# Recognition of a nuclear transport factor 2 family protein by an antibody Fv

The target is a nuclear transport factor 2 family protein from Alphaproteobacteria. Its site combines the face of a helix near the N terminus with a short helical segment and an adjoining strand.

Target sequence: MSESKDAVLRFYEAAASGDPDALAATVHEDFRAEAPPMLPWGGVTEGRDAVIARILPQLAANLNLETLKIASIYGEGEKVFVTLTAETLRGEPVMLGEDWTLRDGKPAAVRVYWFDPRPITDALAD

Starting Fv: VH: QVQLQQSGAELVRPGTSVKISCKASGYDFRSGRMGWVKQRPGHGLEWIGDIFLTINYINYNEKFKGKATLTADTSSSTAYMQLSSLTSEDSAVYFCATTIGGKLYWGQGTTLTVSS VL: DIQMTQSSSSFSVSLGDRTTITCKASEDISNKLAWFQQKPGNAPRLLISGASTRATGVPSRFSGSGSGKDYTLSITSLQTEDVATYYCQQHKSMRWTFGGGTKLEIK

This is the structural model for those sequences.
């Protein structure tokens, strides 16, 4: 389904717009996010509003979002997988994988994999 | 006011390359998405691809993969499209266009003529 | 990709009359349809978005309607400045596709 990747790209476009209502409209109300447990935002966060309120500020506080880049995106059916690169606020490179699950063409869940979480976890020791 | 200012008309020989620019103003260029559209007389409007500037992702129409290369320079708020291995089929008017609030805003167009 | 078909390539219409231009999508696009006006030598100008929402500065004689796969642009009280080619475009998919255009001429 060619629109599966569009659902995730629309999420990123809305996030960049700075419009919280536009962002909320891109995912299901029961949207759930899972991140590596060693991160400050790790584990499962249930609900769209909780994900937006908890996860996005943590990403902005730890990553230079101007450096965020999609390296690859693949979509088939109700699954989308994204690989991303970015830098921490200290300029350290990070690589992420995102496993998105759609429901009725709209994101319902994402699970995030970090290639190496130490750029974040080492900075927390400071 | 959103404005997209494209580079001027090009007359080029077959087999060469050309780079068309599109300078943006009146909105946050880094948060936008810039697309490119081909128009030949009698052939309507054909989407070439776009670049998602916030995530540095380029989405191409498969027909134009290998023909078009999209880039951008955020420090100058300028998007570029390079067309390679030019043939007479590439003679067209090319538009840049950006999506803001679900609406398309168009550049003025750049006429490319490929002539022996 | 979502195909957009405008079955008429041109119309000749008298000043002051009403005309309609149709556009068919290959699949349901959920009213995510725009209409553009283009005059020779110019960029396309947005008339209608979301199938029926008139863009700022567009005269009320332009209106859009339709749903699902089938959409219509209506022009009433036709004026000389309405001589142009009209394109539909779906914006359901980020891979933009356009109808082939309908040229409007005055008799």
């Amino acid at each position: 389904m060619s629109e599966s990747k569009d659902a995730v790209l629309r999420f990123y476009e809305a996030a960049a717009s700075g419009d919280p209502d536009a962002l909320a409209a891109t995912v299901h109300e029961d949207f759930r996010a899972e991140a590596p447990p060693m991160l400050p935002w790790g584990g499962v966060t249930e609900g769209r509003d909780a994900v937006i309120a908890r996860i996005l500020p943590q990403l902005a506080a730890n990553l230079n979002l101007e450096t965020l880049k999609i390296a690859s995106i693949y979509g088939e059916g109700e699954k989308v997988f994204v690989t991303l690169t970015a830098e921490t606020l200290r300029g350290e490179p990070v690589m992420l994988g995102e496993d998105w699950t759609l429901r009725d063409g709209k994101p319902a869940a994402v699970r995030v994999y970090w290639f190496d979480p130490r750029p974040i976890t080492d900075a927390l020791a400071d | 006011q959103v404005q997209l200012q494209q580079s001027g008309a090009e007359l080029v020989r077959p087999g060469t390359s050309v780079k068309i620019s599109c300078k943006a103003s009146g909105y946050d260029f880094r948060s936008g998405r810039m697309g490119w559209v081909k128009q030949r007389p009698g052939h309507g409007l054909e989407w070439i691809g776009d670049i998602f500037l916030t995530i540095n992702y380029i989405n191409y129409n498969e027909k134009f993969k290998g023909k078009a290369t999209l880039t951008a320079d955020t420090s100058s708020s300028t998007a570029y499209m390079q067309l390679s291995s030019l043939t007479s089929e590439d003679s067209a008017v090319y538009f840049c266009a950006t999506t803001i609030g679900g609406k398309l805003y168009w550049g003025q167009g750049t006429t490319l003529t490929v002539s022996s | 990709d979502i195909q957009m078909t405008q079955s008429s390539s041109s119309f000749s219409v008298s000043l002051g009359d009403r005309t309609t231009i149709t556009c068919k999508a290959s699949e349901d696009i959920s009213n995510k349809l725009a209409w553009f006006q283009q005059k020779p030598g110019n960029a396309p100008r947005l008339l209608i978005s979301g199938a029926s929402t008139r863009a700022t500065g567009v005269p009320s004689r332009f209106s859009g309607s339709g749903s699902g796969k089938d959409y219509t642009l209506s022009i009433t009280s036709l004026q000389t400045e309405d001589v142009a080619t009209y394109y539909c475009q779906q914006h359901k998919s980020m891979r933009w596709t356009f109808g082939g255009g309908t040229k409007l001429e005055i008799k």

Residues are numbered sequentially along each chain, not by an antibody scheme. Every structure and every change in binding described here is computed rather than measured.

In the starting model, CDR-H2 covers a largely nonpolar patch formed by target L9, Y12, A16, I70 and I73. Around it, heavy R30 and R33 form salt bridges with target E66 and E13, respectively, while CDR-L3 hydrogen-bonds to target D6 and R10. Each trial mutates the running best, which at first is this design.

## Trial 1: M to R at light position 94

Computationally, the binder carrying M to R at light position 94 binds far less favorably than the running best. Light M94, in CDR-L3, lies against target D6, L9 and R10, and its backbone hydrogen-bonds to D6. The variant cannot be placed reliably, so its contacts are unknown. A positive charge is plausibly unwelcome between nonpolar L9 and cationic R10. The mutation is discarded.

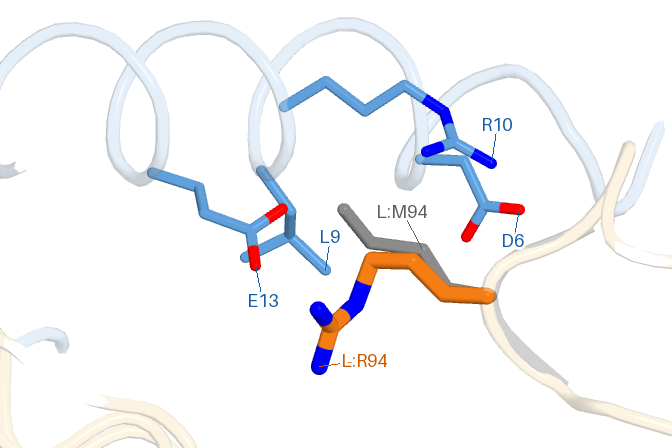
M to R at light position 94, laid onto the earlier pose, with the old side chain in gray, the new in orange, and target D6, L9, R10 and E13 in blue. Each close-up shows one of several predicted models, with close polar atoms joined by dashes; the description keeps to bonds found in a majority of the models.

## Trial 2: S to W at heavy position 31

Against the running best, the variant with S to W at heavy position 31 loses heavily on predicted affinity. The small serine in CDR-H1 rests against target A16. No dependable arrangement emerges with tryptophan, whose indole may be too large for the space beside the helix. Serine stays.

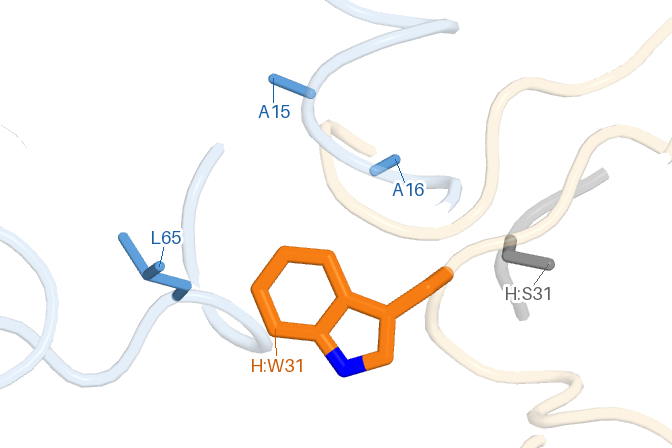
S to W at heavy position 31, with target A15, A16 and L65.

## Trial 3: I to V at heavy position 55

Relative to the running best, I to V at heavy position 55 is predicted to make the Fv a far better binder. In CDR-H2, either residue contacts target Y12 and I70 and forms a main-chain hydrogen bond with the backbone of I70. Valine also meets target L68, and heavy R30 now presses against target E66.

Valine keeps the beta branch of isoleucine but is one carbon smaller, which may let the loop settle closer to the target strand. The mutation is carried forward.

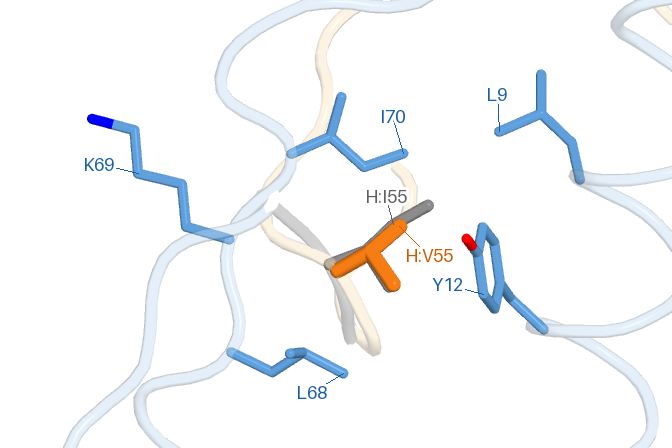
I to V at heavy position 55, with target L9, Y12, L68, K69 and I70.

## Trial 4: F to L at heavy position 52

With F to L at heavy position 52, the target is predicted to be engaged better than by the running best. The phenylalanine in CDR-H2 contacts target L9. Leucine keeps that contact and adds target E13, while nearby heavy T54 comes to lie against target Y12. A branched aliphatic group probably follows the helix surface more easily than a flat ring does. The mutation joins heavy V55 in the running best.

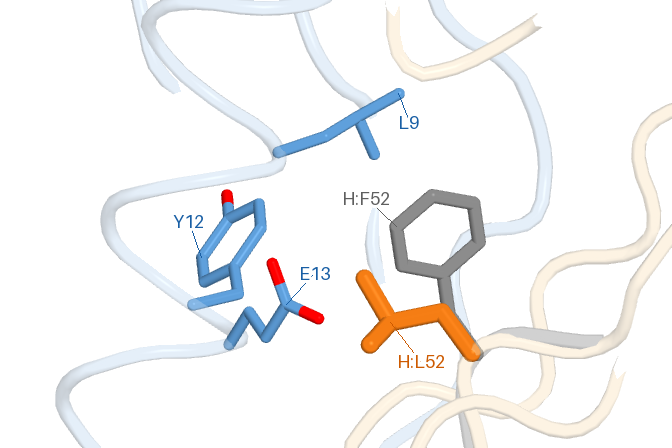
F to L at heavy position 52, with target L9, Y12 and E13.

## Trial 5: M to F at light position 94

Computationally, the binder carrying M to F at light position 94 binds comparably to the running best. Phenylalanine preserves the backbone hydrogen bond to target D6 and the packing against D6, L9 and R10. It also reaches target E13, without evident benefit. Either large nonpolar side chain appears able to cover this part of the helix, and methionine is retained.

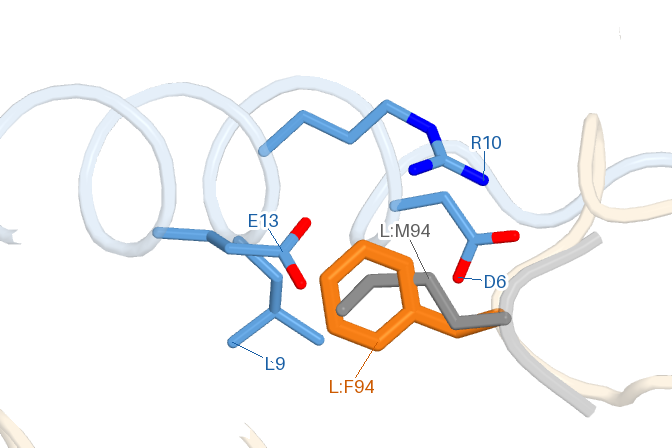
M to F at light position 94, with target D6, L9, R10 and E13.

## Trial 6: Y to L at heavy position 57

Against the running best, the variant with Y to L at heavy position 57 loses on predicted affinity. This CDR-H2 tyrosine spans target L9 on the helix and I70 and I73 on the strand. Leucine holds L9 and I70 but falls short of I73, suggesting that the position needs reach as well as nonpolar character. Tyrosine stays.

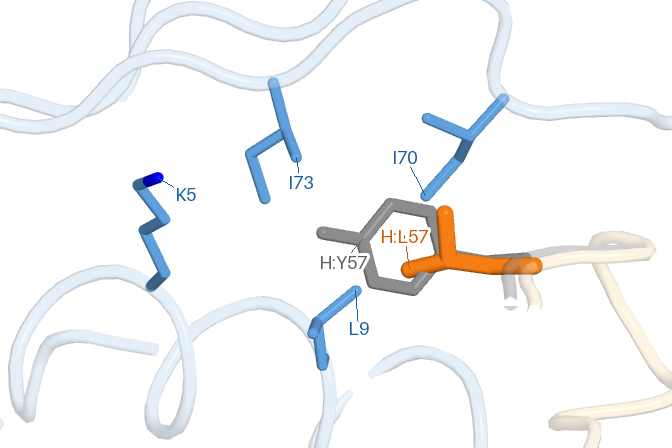
Y to L at heavy position 57, with target K5, L9, I70 and I73.

## Trial 7: N to G at heavy position 56

Relative to the running best, N to G at heavy position 56 is predicted to make the Fv a far poorer binder. The asparagine lies against target K69, whereas the glycine variant yields no trustworthy model of the complex. Glycine removes the side chain and frees the backbone, which could loosen CDR-H2 between heavy V55 and Y57. The mutation is dropped.

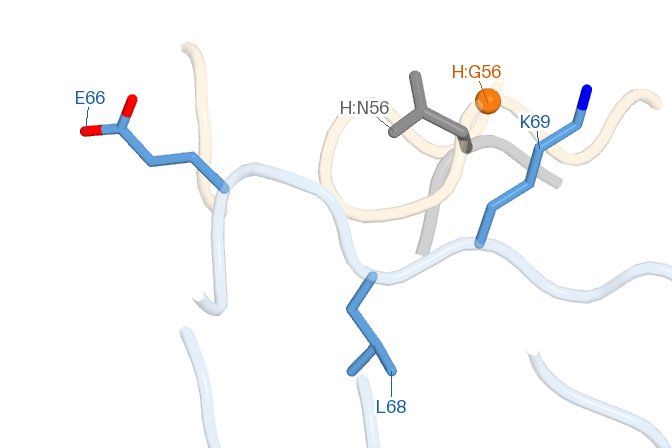
N to G at heavy position 56, laid onto the earlier pose, with target E66, L68 and K69.

## Trial 8: R to K at heavy position 33

With R to K at heavy position 33, modelled engagement of the target is worse than for the running best. The CDR-H1 arginine forms a salt bridge with target E13, despite sitting near the like charge of target R10. Lysine only grazes E13. Since the charge is unchanged, the bridge seems to depend on the length of arginine and its broad guanidinium group. Arginine is kept.

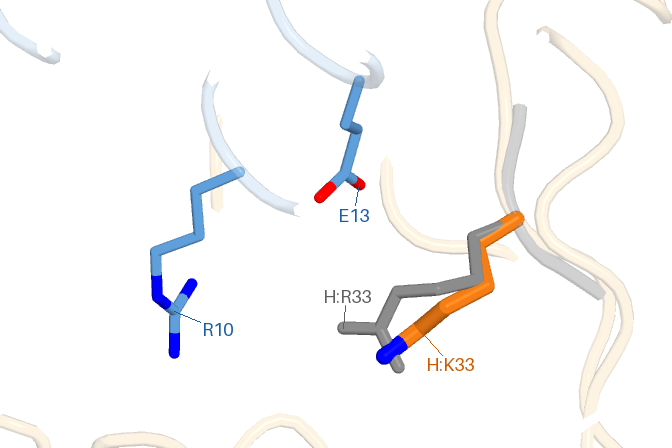
R to K at heavy position 33, with target R10 and E13.

## Trial 9: S to R at light position 93

Computationally, the binder carrying S to R at light position 93 binds about as well as the running best. By this stage the CDR-L3 serine has only marginal contact with target D6 and R10. Arginine lies against target E3 and hydrogen-bonds through its backbone to R10. These added contacts bring no predicted advantage, perhaps because ordering a long side chain offsets them. Serine remains.

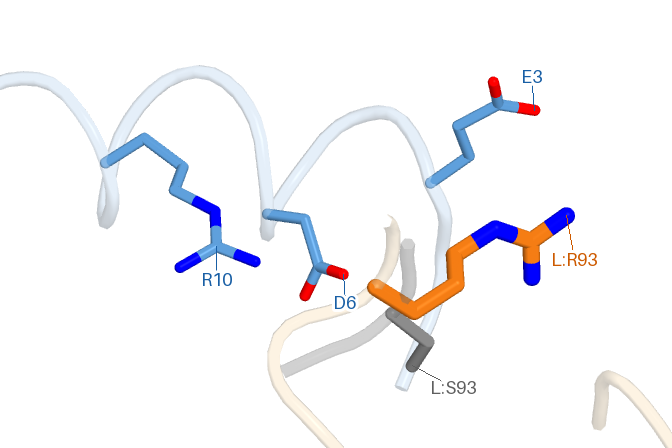
S to R at light position 93, with target E3, D6 and R10.

## Trial 10: T to F at heavy position 54

Against the running best, the variant with T to F at heavy position 54 wins on predicted affinity. The CDR-H2 threonine touches target Y12 and A16. Phenylalanine keeps both and extends to target L68, although heavy S31 loses its contact with A16. The ring probably buries enough additional nonpolar surface to outweigh that loss. The mutation is carried forward with heavy L52 and V55.

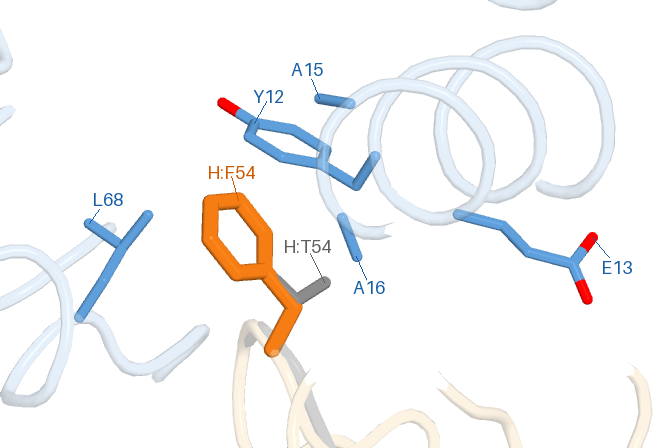
T to F at heavy position 54, with target Y12, E13, A15, A16 and L68.

## Trial 11: A to E at light position 55

Relative to the running best, A to E at light position 55 leaves the Fv a roughly equivalent binder in the prediction. Neither residue at this CDR-L2 position makes lasting contact with the target, so the new charge presumably has little to act on. The mutation is not adopted.

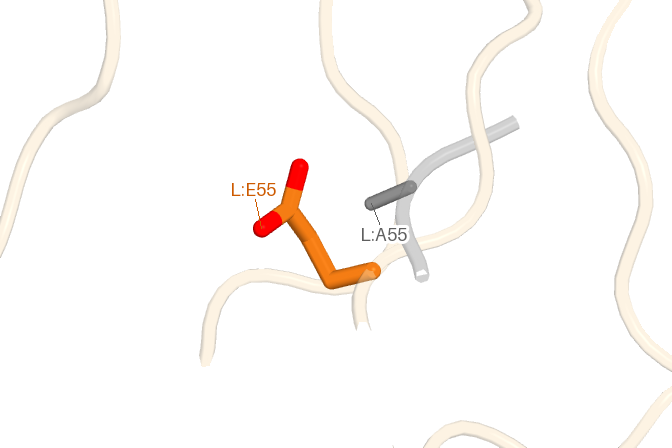
A to E at light position 55, with no target residue near enough to be drawn.

## Trial 12: N to D at heavy position 56

With N to D at heavy position 56, the target is predicted to be engaged about as well as by the running best. Aspartate rests against target K69 as asparagine does, and no salt bridge appears despite the opposite charges. Taken with the glycine result, this suggests that a side chain of about this shape matters more than its charge. Asparagine stays.

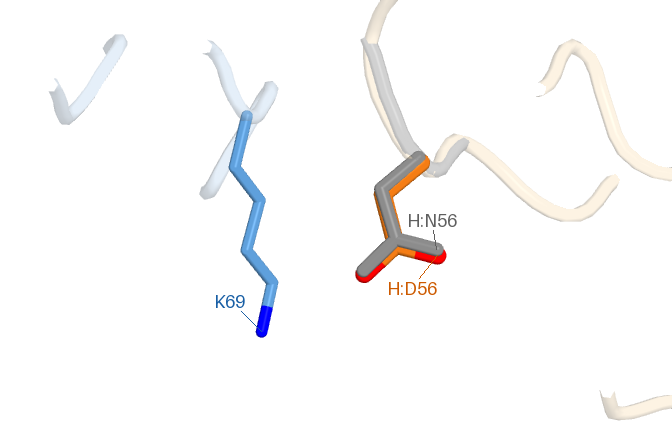
N to D at heavy position 56, with target K69.

## Trial 13: W to L at light position 96

Computationally, the binder carrying W to L at light position 96 binds much like the running best. Although the position belongs to CDR-L3, neither side chain touches the target consistently, which probably explains why the loss of bulk is tolerated. Tryptophan is retained.

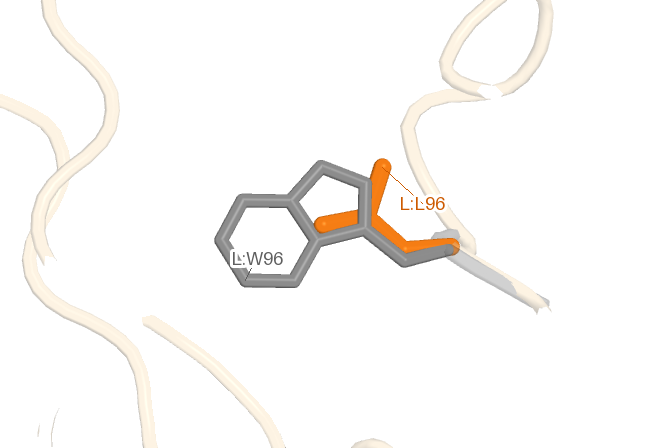
W to L at light position 96, with no target residue close enough to show.

## Trial 14: M to N at light position 94

Against the running best, the variant with M to N at light position 94 loses by a wide margin on predicted affinity. Asparagine still touches target D6, but the backbone hydrogen bond to D6 and the packing against target L9 and R10 disappear. Heavy R33 is also no longer near R10. A short polar amide seems unable to cover the surface that methionine or phenylalanine covers, and the mutation is discarded.

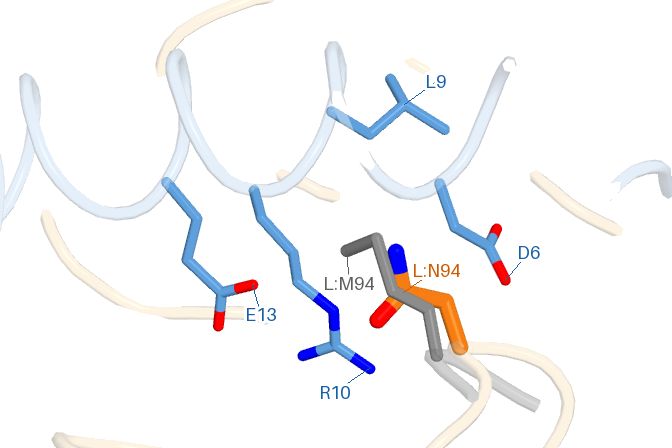
M to N at light position 94, with target D6, L9, R10 and E13.

## Trial 15: M to K at light position 94

Relative to the running best, M to K at light position 94 is predicted to make the Fv a much poorer binder. Lysine gains a salt bridge with target E13 but gives up the contacts of methionine with target D6, L9 and R10. Light H91 and K92 lose their backbone hydrogen bonds to R10, and heavy R33 again ceases to lie near that residue.

The new ion pair apparently cannot repay the disruption along CDR-L3. As with arginine and asparagine, the likely difficulty is a polar group where nonpolar packing is needed. Methionine stays.

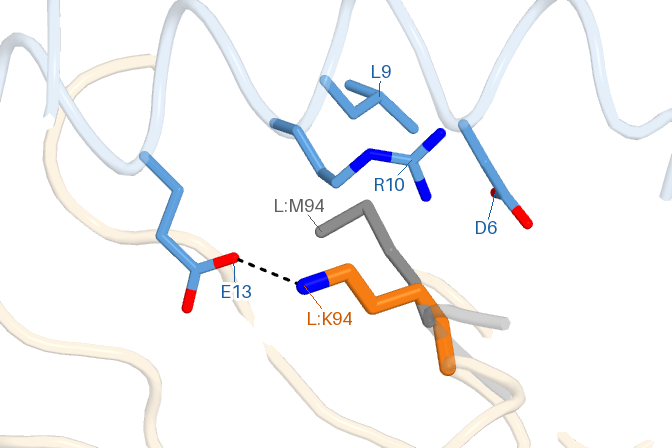
M to K at light position 94, with target D6, L9, R10 and E13.

## The resulting design

The overall best carries three heavy-chain mutations, all in CDR-H2: F to L at position 52, T to F at position 54 and I to V at position 55. It is predicted to bind far better than the starting Fv, and its interface is modelled with confidence.

Final Fv: VH: QVQLQQSGAELVRPGTSVKISCKASGYDFRSGRMGWVKQRPGHGLEWIGDILLFVNYINYNEKFKGKATLTADTSSSTAYMQLSSLTSEDSAVYFCATTIGGKLYWGQGTTLTVSS VL: DIQMTQSSSSFSVSLGDRTTITCKASEDISNKLAWFQQKPGNAPRLLISGASTRATGVPSRFSGSGSGKDYTLSITSLQTEDVATYYCQQHKSMRWTFGGGTKLEIK

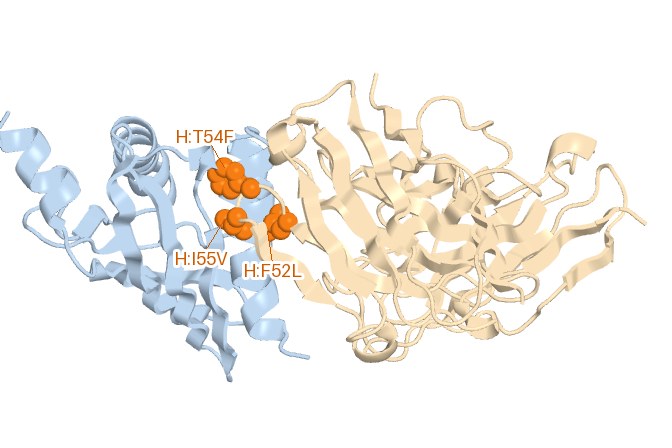
The whole final complex, with the target in pale blue, the binder in pale orange and the side chains that differ from the start as orange spheres.

## What the target wants from a binder

The predictions favor closely fitted nonpolar side chains in CDR-H2, with size chosen position by position. Smaller residues suit heavy 52, where leucine meets target L9, Y12 and E13, and heavy 55, where valine contacts target Y12, L68 and I70 and pairs with the I70 backbone. Aromatic reach suits heavy 54, toward target L68, and heavy 57, toward target I73.

Around this core, they favor arginine at heavy 33 for target E13, asparagine or aspartate at heavy 56 beside target K69, and methionine or phenylalanine at light 94 against target D6, L9 and R10. The CDR-L3 backbone should keep its hydrogen bonds to D6 and R10. Light 55, 93 and 96 tolerate the substitutions tried.

The predictions argue against positive or short polar residues at light 94, tryptophan at heavy 31 and glycine at heavy 56, and less strongly against shortening heavy R33 or Y57.